Antibody Fv variants against MacB

A helical tyrosine, lying against the antibody's first light-chain loop, was the landmark of this site on MacB, the macrolide export ATP-binding/permease protein of Enterobacterales. All structures and binding outcomes here were predicted by computer, and none was measured.

Target sequence: MINLHIREKKFRDKTILIDTSMEIMEGGFYIITGPSGVGKSSLLNIIGLLDGDFFGDYIFYGEKICSCDRNKMQELRRLYFGYVFQDSLINERQDLTRNTLCSVEYSKQKDKKKNVDQLLSMVGLHFKNGCSSVLSGGEKQRLALARALIKQPKILLADEPTASLDRENKKVIMNILNSFNNDGGTIIMVTHDFELITNNMEVITLNNC

Starting Fv: VH: QVQLQESGPGLVKPSETLSLTCTVSGFSVGNNALHWVRQAPGKGLEWLGVIRLGGITNYNTPFTSRLTISVDTSKNQFSLKLSSVTAADTAVYYCARQSLGGLDHWGQGTLVTVSS VL: EIVLTQSPDFQSVTPKEKVTITCRASQSVLYELHWYQQKPDQSPKLLIKHVSSLQSGIPSRFSGSGSGTDFTLTINSLEAEDAATYYCQQSLDYPRTFGQGTKLEIK

Predicted complex (target, then binder):
């Protein structure tokens, strides 16, 4: 699916990744680990086509992706990638339906609206018409996951998706992630919670220098 | 070993409901995207619909008012109901499992004839 | 709805010849294009996923290429067992759609 070689990645003139290579296979569940500040989130952003500012090669299904082709990168992000961040980025002034649909291209929102209730039920948010500001942190994260999933991504990128959650909410998020992966979805996740790692996951450890 | 098998009546009267069941083994219906596809005699493949994670369904446009796809996790089965059938619904009906967009495993197919 | 148009509809071919089948999409499907083989009275069989990824157990004489709107299935040295109907299918959007099929016969 993805073949990535990072010869060098800099942030404010400091090299944060050097000679880093990885192959992401279809349907894989990958865990990125390593010391704080080693470039885990930078690597995730490069994989997700959110950051093209690095020296190296990004190959997607055998085609080299040039960071200079902004339209191609935007199309791939929209059609292939879903994103879940530690901060859910939920708009508290909007209802659950509107928060869920905001990731969907406007021309397709009408077609996907009919599945919103089913998706909200899947993530354990079966109440309609509630204002998003009344949700707990765990419920906001479930809503953010619904938002990522409604556009039907092939690849889900998760940056510390359970870091602020209690044990029960971690289980709910992980069950949803495992279900997406069982359906053939590809997951790349940054986490420091080693208890979440199972035998079907591939661990990628980043090291300093 | 992954297997899918269609079952149901081979003959259905016009205006009645066509009802088929797909029994699966080697995987769970609750964790997979599962499709129905049909093929009229001598014709090509026609996609009918899918049931996905969370019970989410998508139906082909001509069938949205007549088609229901559902899952029974306790029996590891999923089903198709097509209401108000006509002779145009005569076809071989396949159930299939999706893997990364492709339909990698198919049932053997069952012929359903709509005739009075 | 994304329409897939295959060419040719029918081809009679001699064993060991190279065969090329094309699939043209009405709009870009990126890499979400798959190929199936269907022999008479059998279920379809997935040959190739995502344009060029050959499925396990499929002979290496089959290959796929293309991107966006124009895709090709190639059989480099046709064997008698390859007599079948071939379909392309897109998985970019709903409804899922198939091409109309290309029937290959051995002469």
């Amino acid at each position: 699916m993805i073949n990535l070689h990072i010869r060098e990645k800099k942030f404010r003139d400091k090299t944060i990744l050097i000679d880093t290579s990885m192959e992401i296979m279809e349907g894989g569940f990958y865990i990125i680990t390593g010391p704080s500040g080693v470039g885990k989130s930078s690597l995730l952003n490069i994989i997700g086509l959110l950051d093209g500012d690095f020296f190296g090669d990004y190959i997607f299904y055998g085609e080299k992706i040039c960071s200079c082709d902004r339209n191609k990168m935007q199309e791939l992000r929209r059609l292939y990638f879903g994103y879940v961040f530690q901060d859910s980025l939920i708009n508290e002034r909007q209802d659950l339906t509107r928060n869920t649909l905001c990731s969907v291209e406007y021309s397709k929102q009408k077609d996907k609206k009919k599945n919103v209730d089913q998706l909200l039920s899947m993530v354990g948010l079966h109440f309609k018409n509630g204002c998003s500001s009344v949700l707990s942190g765990g419920e906001k994260q479930r809503l953010a996951l619904a938002r990522a999933l409604i556009k039907q991504p092939k690849i889900l990128l998760a940056d510390e998706p359970t870091a602020s959650l209690d044990r029960e909410n971690k289980k709910v998020i992980m069950n949803i992630l495992n279900s997406f992966n069982n359906d053939g979805g590809t997951i790349i996740m940054v986490t420091h919670d080693f208890e979440l790692i199972t035998n079907n996951m591939e661990v990628i450890t980043l090291n300093n220098c | 070993q992954v297997q899918l098998q269609e079952s149901g009546p081979g003959l259905v009267k016009p205006s009645e409901t066509l009802s088929l069941t797909c029994t699966v083994s080697g995987f769970s219906v609750g964790n997979n995207a599962l499709h129905w596809v049909r093929q009229a005699p001598g014709k090509g493949l026609e996609w009918l619909g899918v049931i996905r994670l969370g019970g989410i369904t998508n139906y082909n446009t001509p069938f949205t008012s007549r088609l229901t796809i559902s899952v029974d996790t306790s029996k590891n089965q999923f089903s198709l109901k097509l209401s108000s059938v006509t002779a145009a619904d005569t076809a071989v009906y396949y159930c299939a499992r999706q893997s990364l967009g492709g339909l990698d495993h198919w049932g053997q197919g069952t012929l359903v004839t709509v005739s009075s | 709805e994304i329409v897939l148009t295959q060419s040719p509809d029918f081809q009679s071919v001699t064993p060991k010849e190279k065969v090329t089948i094309t699939c043209r999409a009405s709009q870009s499907v990126l890499y979400e294009l798959h190929w199936y083989q269907q022999k008479p009275d059998q279920s379809p069989k997935l040959l190739i996923k995502h344009v060029s990824s050959l499925q396990s157990g499929i002979p290496s004489r089959f290959s796929g290429s293309g991107s966006g709107t124009d895709f090709t299935l190639t059989i480099n040295s046709l064997e008698a067992e390859d007599a079948a109907t071939y379909y392309c299918q897109q998985s970019l959007d709903y409804p899922r759609t198939f091409g109309q099929g290309t029937k290959l016969e051995i002469k």

Binder residues carry H: or L: for the heavy or light chain, and target residues, such as that tyrosine, Tyr80, have no prefix. Numbering runs sequentially along each chain. Each round was built from and compared with the parent, the best design up to that point.

Round 1 combined L:L30N/L:H50Y. L:Leu30 had rested against Glu75, Leu79 and Tyr80, while L:His50 hydrogen-bonded to Glu26 and touched Tyr61. The predicted consequence for complex formation was a loss. The variant could not be placed reliably on the target. Asparagine may have been too polar for the hydrophobic patch, or tyrosine too large beside Glu26, but neither change was tested alone.

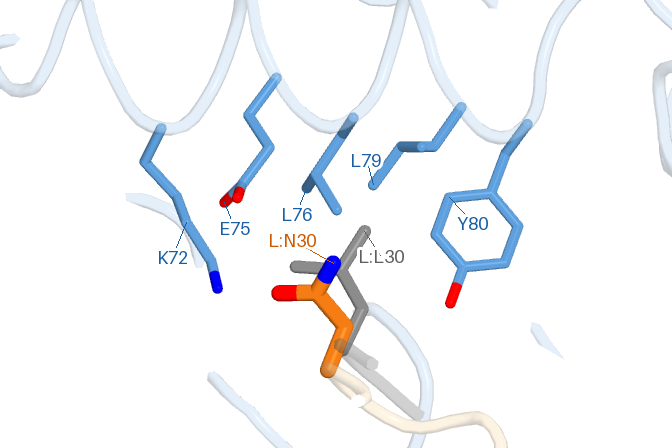
L:L30N near Glu75, Leu79 and Tyr80, with the old side chain gray, the new one orange and target residues blue. Throughout, dashed lines are the polar contacts of just the one model drawn; the text counts only contacts that most of the models share.

Round 2 tried L:E32W, replacing a glutamate that hydrogen-bonded to Tyr80 and formed a salt bridge with Lys154. Basically, the change pushed predicted binding far downward. No trustworthy pose emerged. Tryptophan cannot pair with lysine as a carboxylate does, and its bulk probably crowded Tyr80.

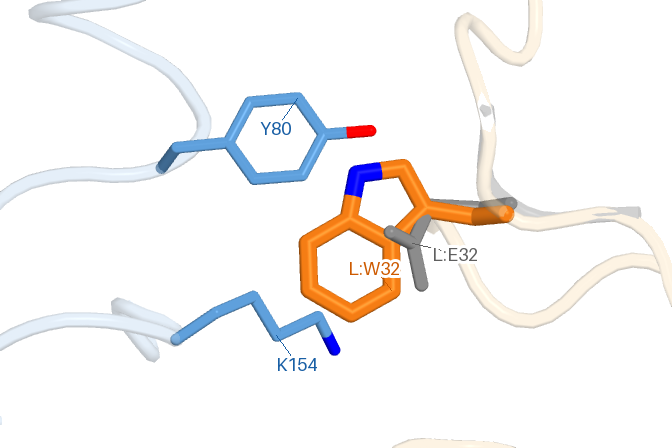
L:E32W overlaid on the parent's pose, with Tyr80 and Lys154.

Round 3 made H:G54R in CDR-H2, where the glycine had only grazed Gln118 and Met122. The variant showed much poorer modelled binding. Its position on the target was uncertain, though a long, charged side chain was plausibly hard to accommodate near the nonpolar Leu119 and Met122.

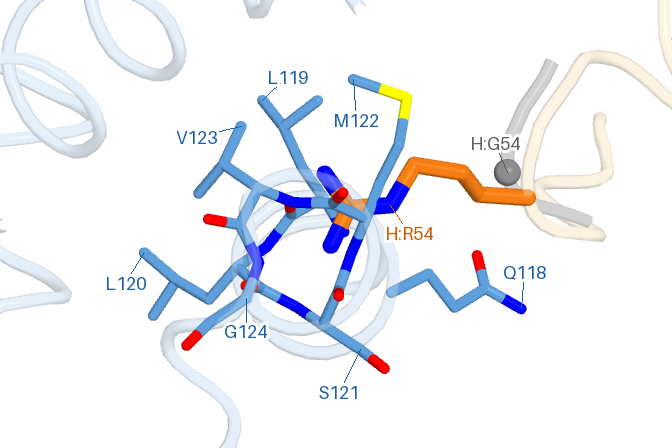
H:G54R overlaid on the parent's pose, with Gln118, Leu119 and Met122.

Round 4 tested H:N31D at a CDR-H1 asparagine in light contact with Ser179, Asn182 and Asp183. For complex formation, the computed result was a loss. There was no dependable structure to inspect. Since the two side chains are nearly the same shape, repulsion between the new negative charge and Asp183 was a likely cause.

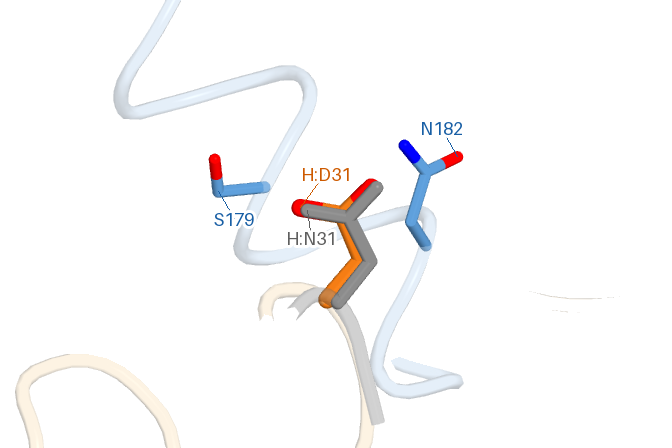
H:N31D beside Ser179 and Asn182.

Round 5 paired H:I56V/L:Y31R. H:Ile56 had lain against Asn115, Gln118 and Leu119. L:Tyr31 sat among Phe60, Tyr61, Glu63, Leu76 and Tyr80, hydrogen-bonding to Glu63 and, through its backbone, to Tyr80. Together the changes drove expected binding sharply down. No clear arrangement was found. Removing a well-surrounded aromatic ring seemed the greater disturbance, although the shorter valine could have contributed.

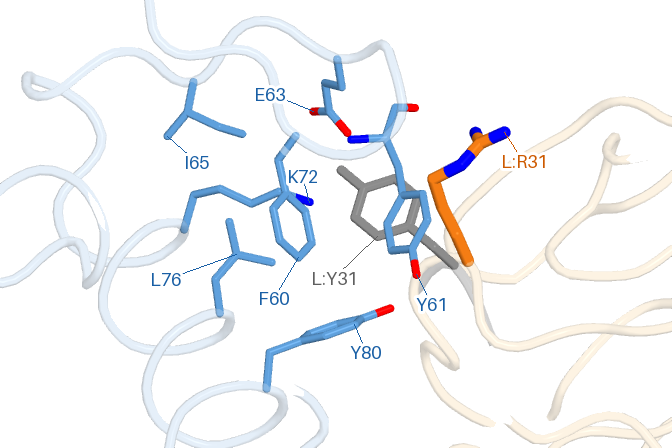
L:Y31R among Phe60, Tyr61, Glu63, Leu76 and Tyr80.

Round 6 introduced L:D93K in CDR-L3, where the aspartate had formed a salt bridge with Lys108. This variant showed poorer predicted binding, so the starting design remained the parent. The new contacts could not be established, but reversing the charge presumably turned an attraction to Lys108 into a repulsion.

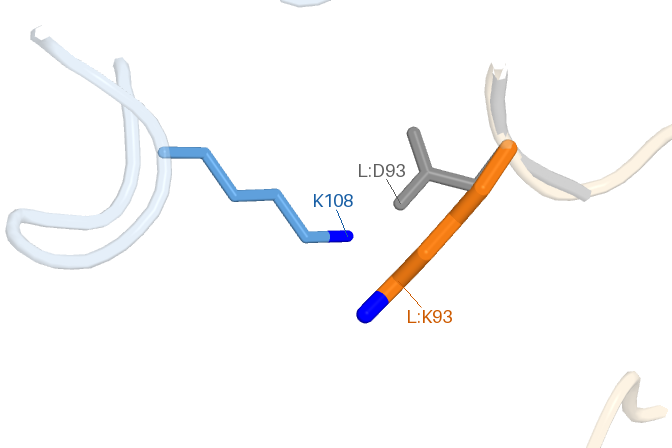
L:D93K overlaid on the parent's pose, with Lys108.

Round 7 made L:K49R at a framework lysine that scarcely reached Glu26. The predicted effect on complex formation was a gain, and the variant became the parent. L:Arg49 formed a salt bridge with Glu26, while H:Leu100 lost its contact with Gly184. Arginine's longer reach and broad guanidinium group probably let it engage a carboxylate that lysine had only approached.

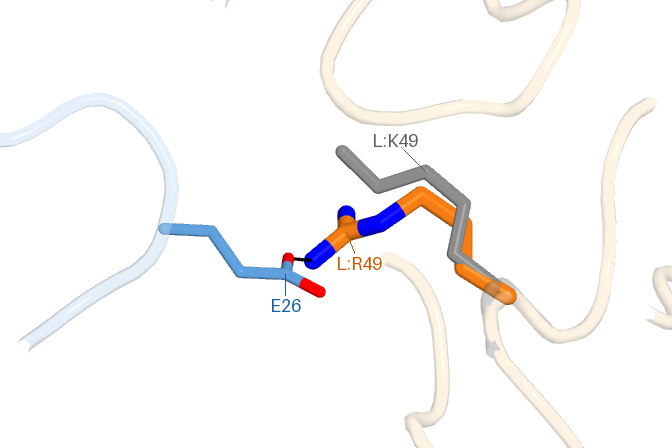
L:K49R beside Glu26.

Round 8 combined H:R52Y/H:N58H. In the parent, H:Arg52 touched Gln152 and formed a salt bridge with Asp183, and H:Asn58 hydrogen-bonded to Gln152. In short, the pair sent modelled binding steeply downward. The complex could not be modelled with confidence. Loss of the charge pair with Asp183 was a plausible reason, but its share could not be separated from that of the histidine.

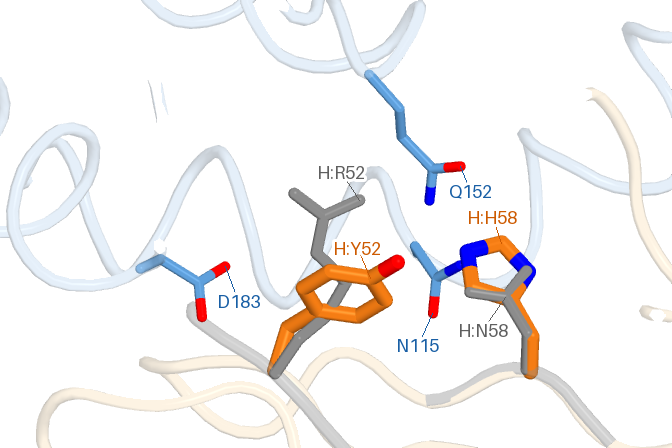
H:R52Y/H:N58H overlaid on the parent's pose, with Asn115, Gln152 and Asp183.

Round 9 tried H:L53V, at a leucine that leaned on Met122 and Ser179. The variant showed weaker computed binding and was set aside. Valine touched Ser179 and Asp183 but no longer Met122. The backbone hydrogen bonds from H:Ala33 to Asp183 and from H:Gly55 to Gln118 disappeared, as did the contact of H:Ile56 with Asn115. A nonpolar side chain branching close to the backbone may have unsettled the loop while offering Asp183 no polar partner.

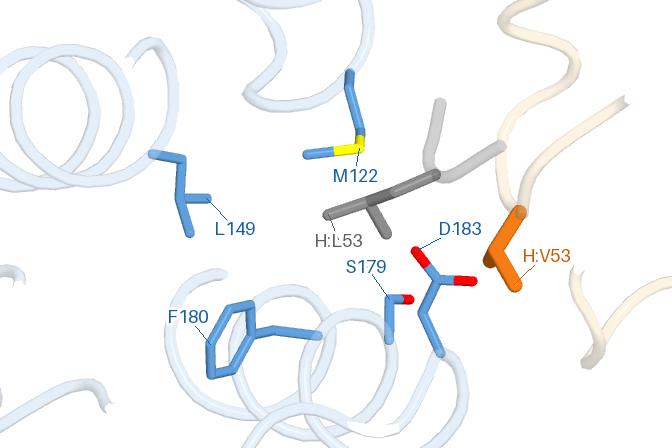
H:L53V with Met122, Ser179 and Asp183.

Round 10 paired H:G54L/L:L92I. H:Gly54 had just brushed Gln118 and Met122, and L:Leu92 had rested on Leu79. The computed consequence for complex formation was a gain, and both changes were carried forward. H:Leu54 settled against Met122 and made a backbone hydrogen bond to Gln118, in place of the one from H:Gly55. L:Ile92 reached Tyr80 as well as Leu79, and H:Leu53 left Met122 for Asn182 and Asp183. Fuller hydrophobic packing probably helped, though either change could have been responsible.

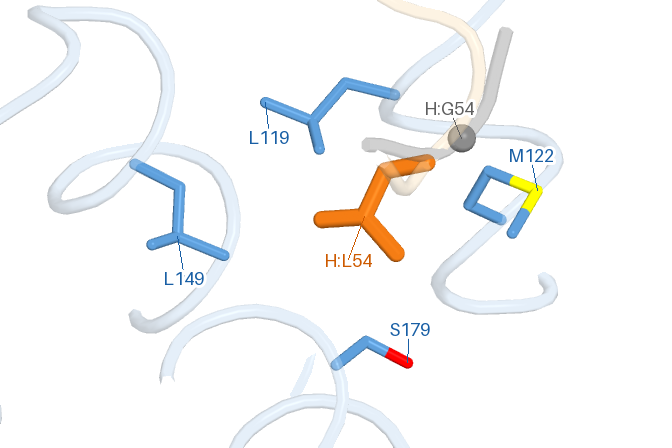
H:G54L with Leu119, Met122, Leu149 and Ser179.

Round 11 tested H:L53E, with the leucine now lying against Ser179, Asn182 and Asp183. Basically, predicted binding went neither up nor down, and the parent was kept. The glutamate hydrogen-bonded to Ser179 and Asn182, and its backbone to Asp183, but its charge sat close to that aspartate. Elsewhere, L:Tyr31 gained a hydrogen bond to Lys72, while CDR-H2 lost backbone bonds to Gln118 and Asn115. Repulsion and these losses may have cancelled the new bonds.

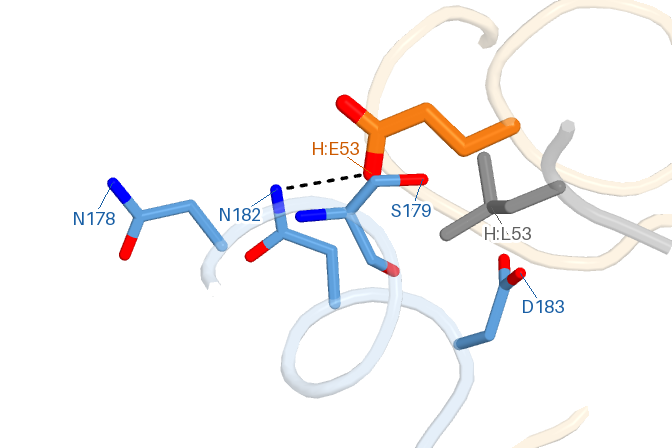
H:L53E with Ser179, Asn182 and Asp183.

Round 12 made H:L53S, replacing the same leucine beside Ser179, Asn182 and Asp183. The variant showed better predicted binding and became the parent. Serine hydrogen-bonded to the backbone of Ser179 and engaged Asp183 through both its hydroxyl and its own backbone. H:Asn31 now packed against Asn182, and H:Ala33 against Asp183. A small, neutral hydroxyl apparently suited this polar surface, supplying bonds that leucine and valine side chains could not, without glutamate's charge.

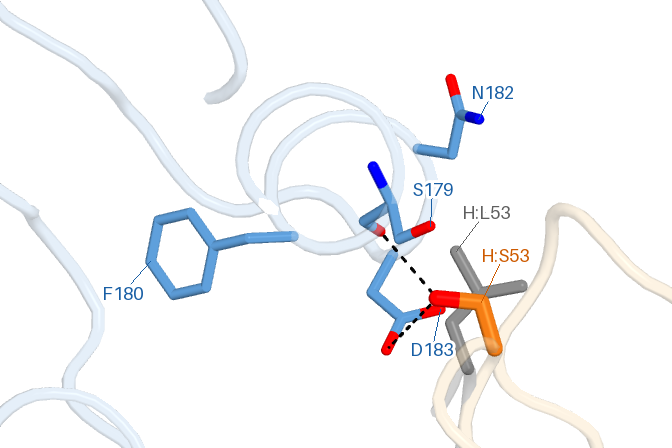
H:L53S with Ser179, Phe180, Asn182 and Asp183.

Round 13 combined H:L54R/L:L30G. By then H:Leu54 lay on Ile176 and Ser179, with its backbone bonded to Gln118, and L:Leu30 covered Glu75, Leu76, Leu79 and Tyr80. The modelled effect on complex formation was a loss, and neither change was kept. The arginine touched Met122 and Ser179 and hydrogen-bonded to the Met122 backbone, while the glycine hardly reached Leu79 and Tyr80. H:Ile56 and H:Thr57 gained contacts around Gln118, but H:Asn31 and H:Ala33 lost theirs with Asn182 and Asp183. Giving up either leucine's hydrophobic surface could have accounted for the result.

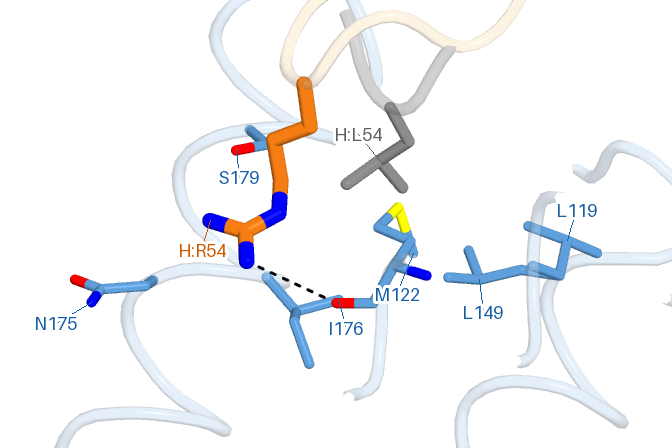
H:L54R with Met122, Ile176 and Ser179.

Round 14 tried H:T57H, at a threonine whose backbone hydrogen-bonded to Asn115. The change left expected binding essentially where it was, and the parent stayed. Histidine kept the backbone bond, added a side-chain bond to Asn115 and touched Lys114, while L:Leu30 lost contact with Leu76. The contacts did not clearly explain why these additions brought no benefit.

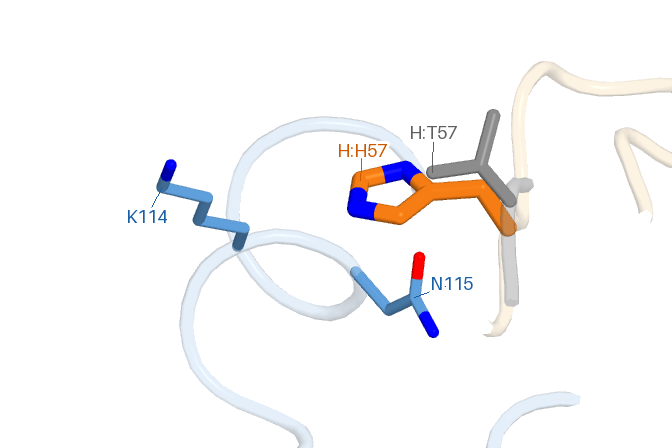
H:T57H beside Lys114 and Asn115.

The best design overall came from round 12. It carried H:L53S/H:G54L/L:K49R/L:L92I and was predicted to bind far better than the starting Fv.

Final Fv: VH: QVQLQESGPGLVKPSETLSLTCTVSGFSVGNNALHWVRQAPGKGLEWLGVIRSLGITNYNTPFTSRLTISVDTSKNQFSLKLSSVTAADTAVYYCARQSLGGLDHWGQGTLVTVSS VL: EIVLTQSPDFQSVTPKEKVTITCRASQSVLYELHWYQQKPDQSPKLLIRHVSSLQSGIPSRFSGSGSGTDFTLTINSLEAEDAATYYCQQSIDYPRTFGQGTKLEIK

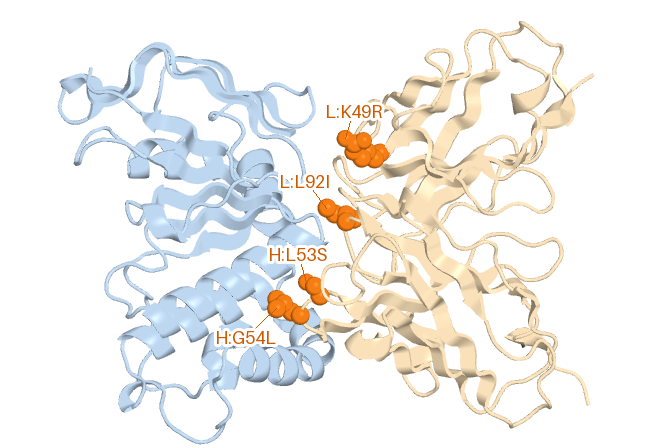
The whole final complex, with the target pale blue, the binder pale orange and side chains that differ from the start as orange spheres.

On the light chain, the predictions favored hydrophobic side chains around Leu79 and Tyr80, supplied by L:Leu30 and L:Ile92, and the aromatic L:Tyr31 against Phe60 and Tyr61, although these positions were only changed in pairs. Single changes supported complementary polar groups around that patch: the acidic L:Glu32 by Tyr80 and Lys154, the acidic L:Asp93 opposite Lys108, and the long, basic L:Arg49 opposite Glu26.

On the heavy chain, they favored meeting Asp183 with a small, neutral hydrogen-bonding residue, H:Ser53. Paired changes also pointed to the basic H:Arg52 at Asp183, the amide of H:Asn58 at Gln152, and the aliphatic H:Leu54 and H:Ile56 against the nearby helices. The predictions disfavored an acid at H:31, valine at H:53, arginine at H:54, tryptophan at L:32 and lysine at L:93. Extra hydrogen bonds alone did not ensure better predicted binding, as H:L53E and H:T57H showed.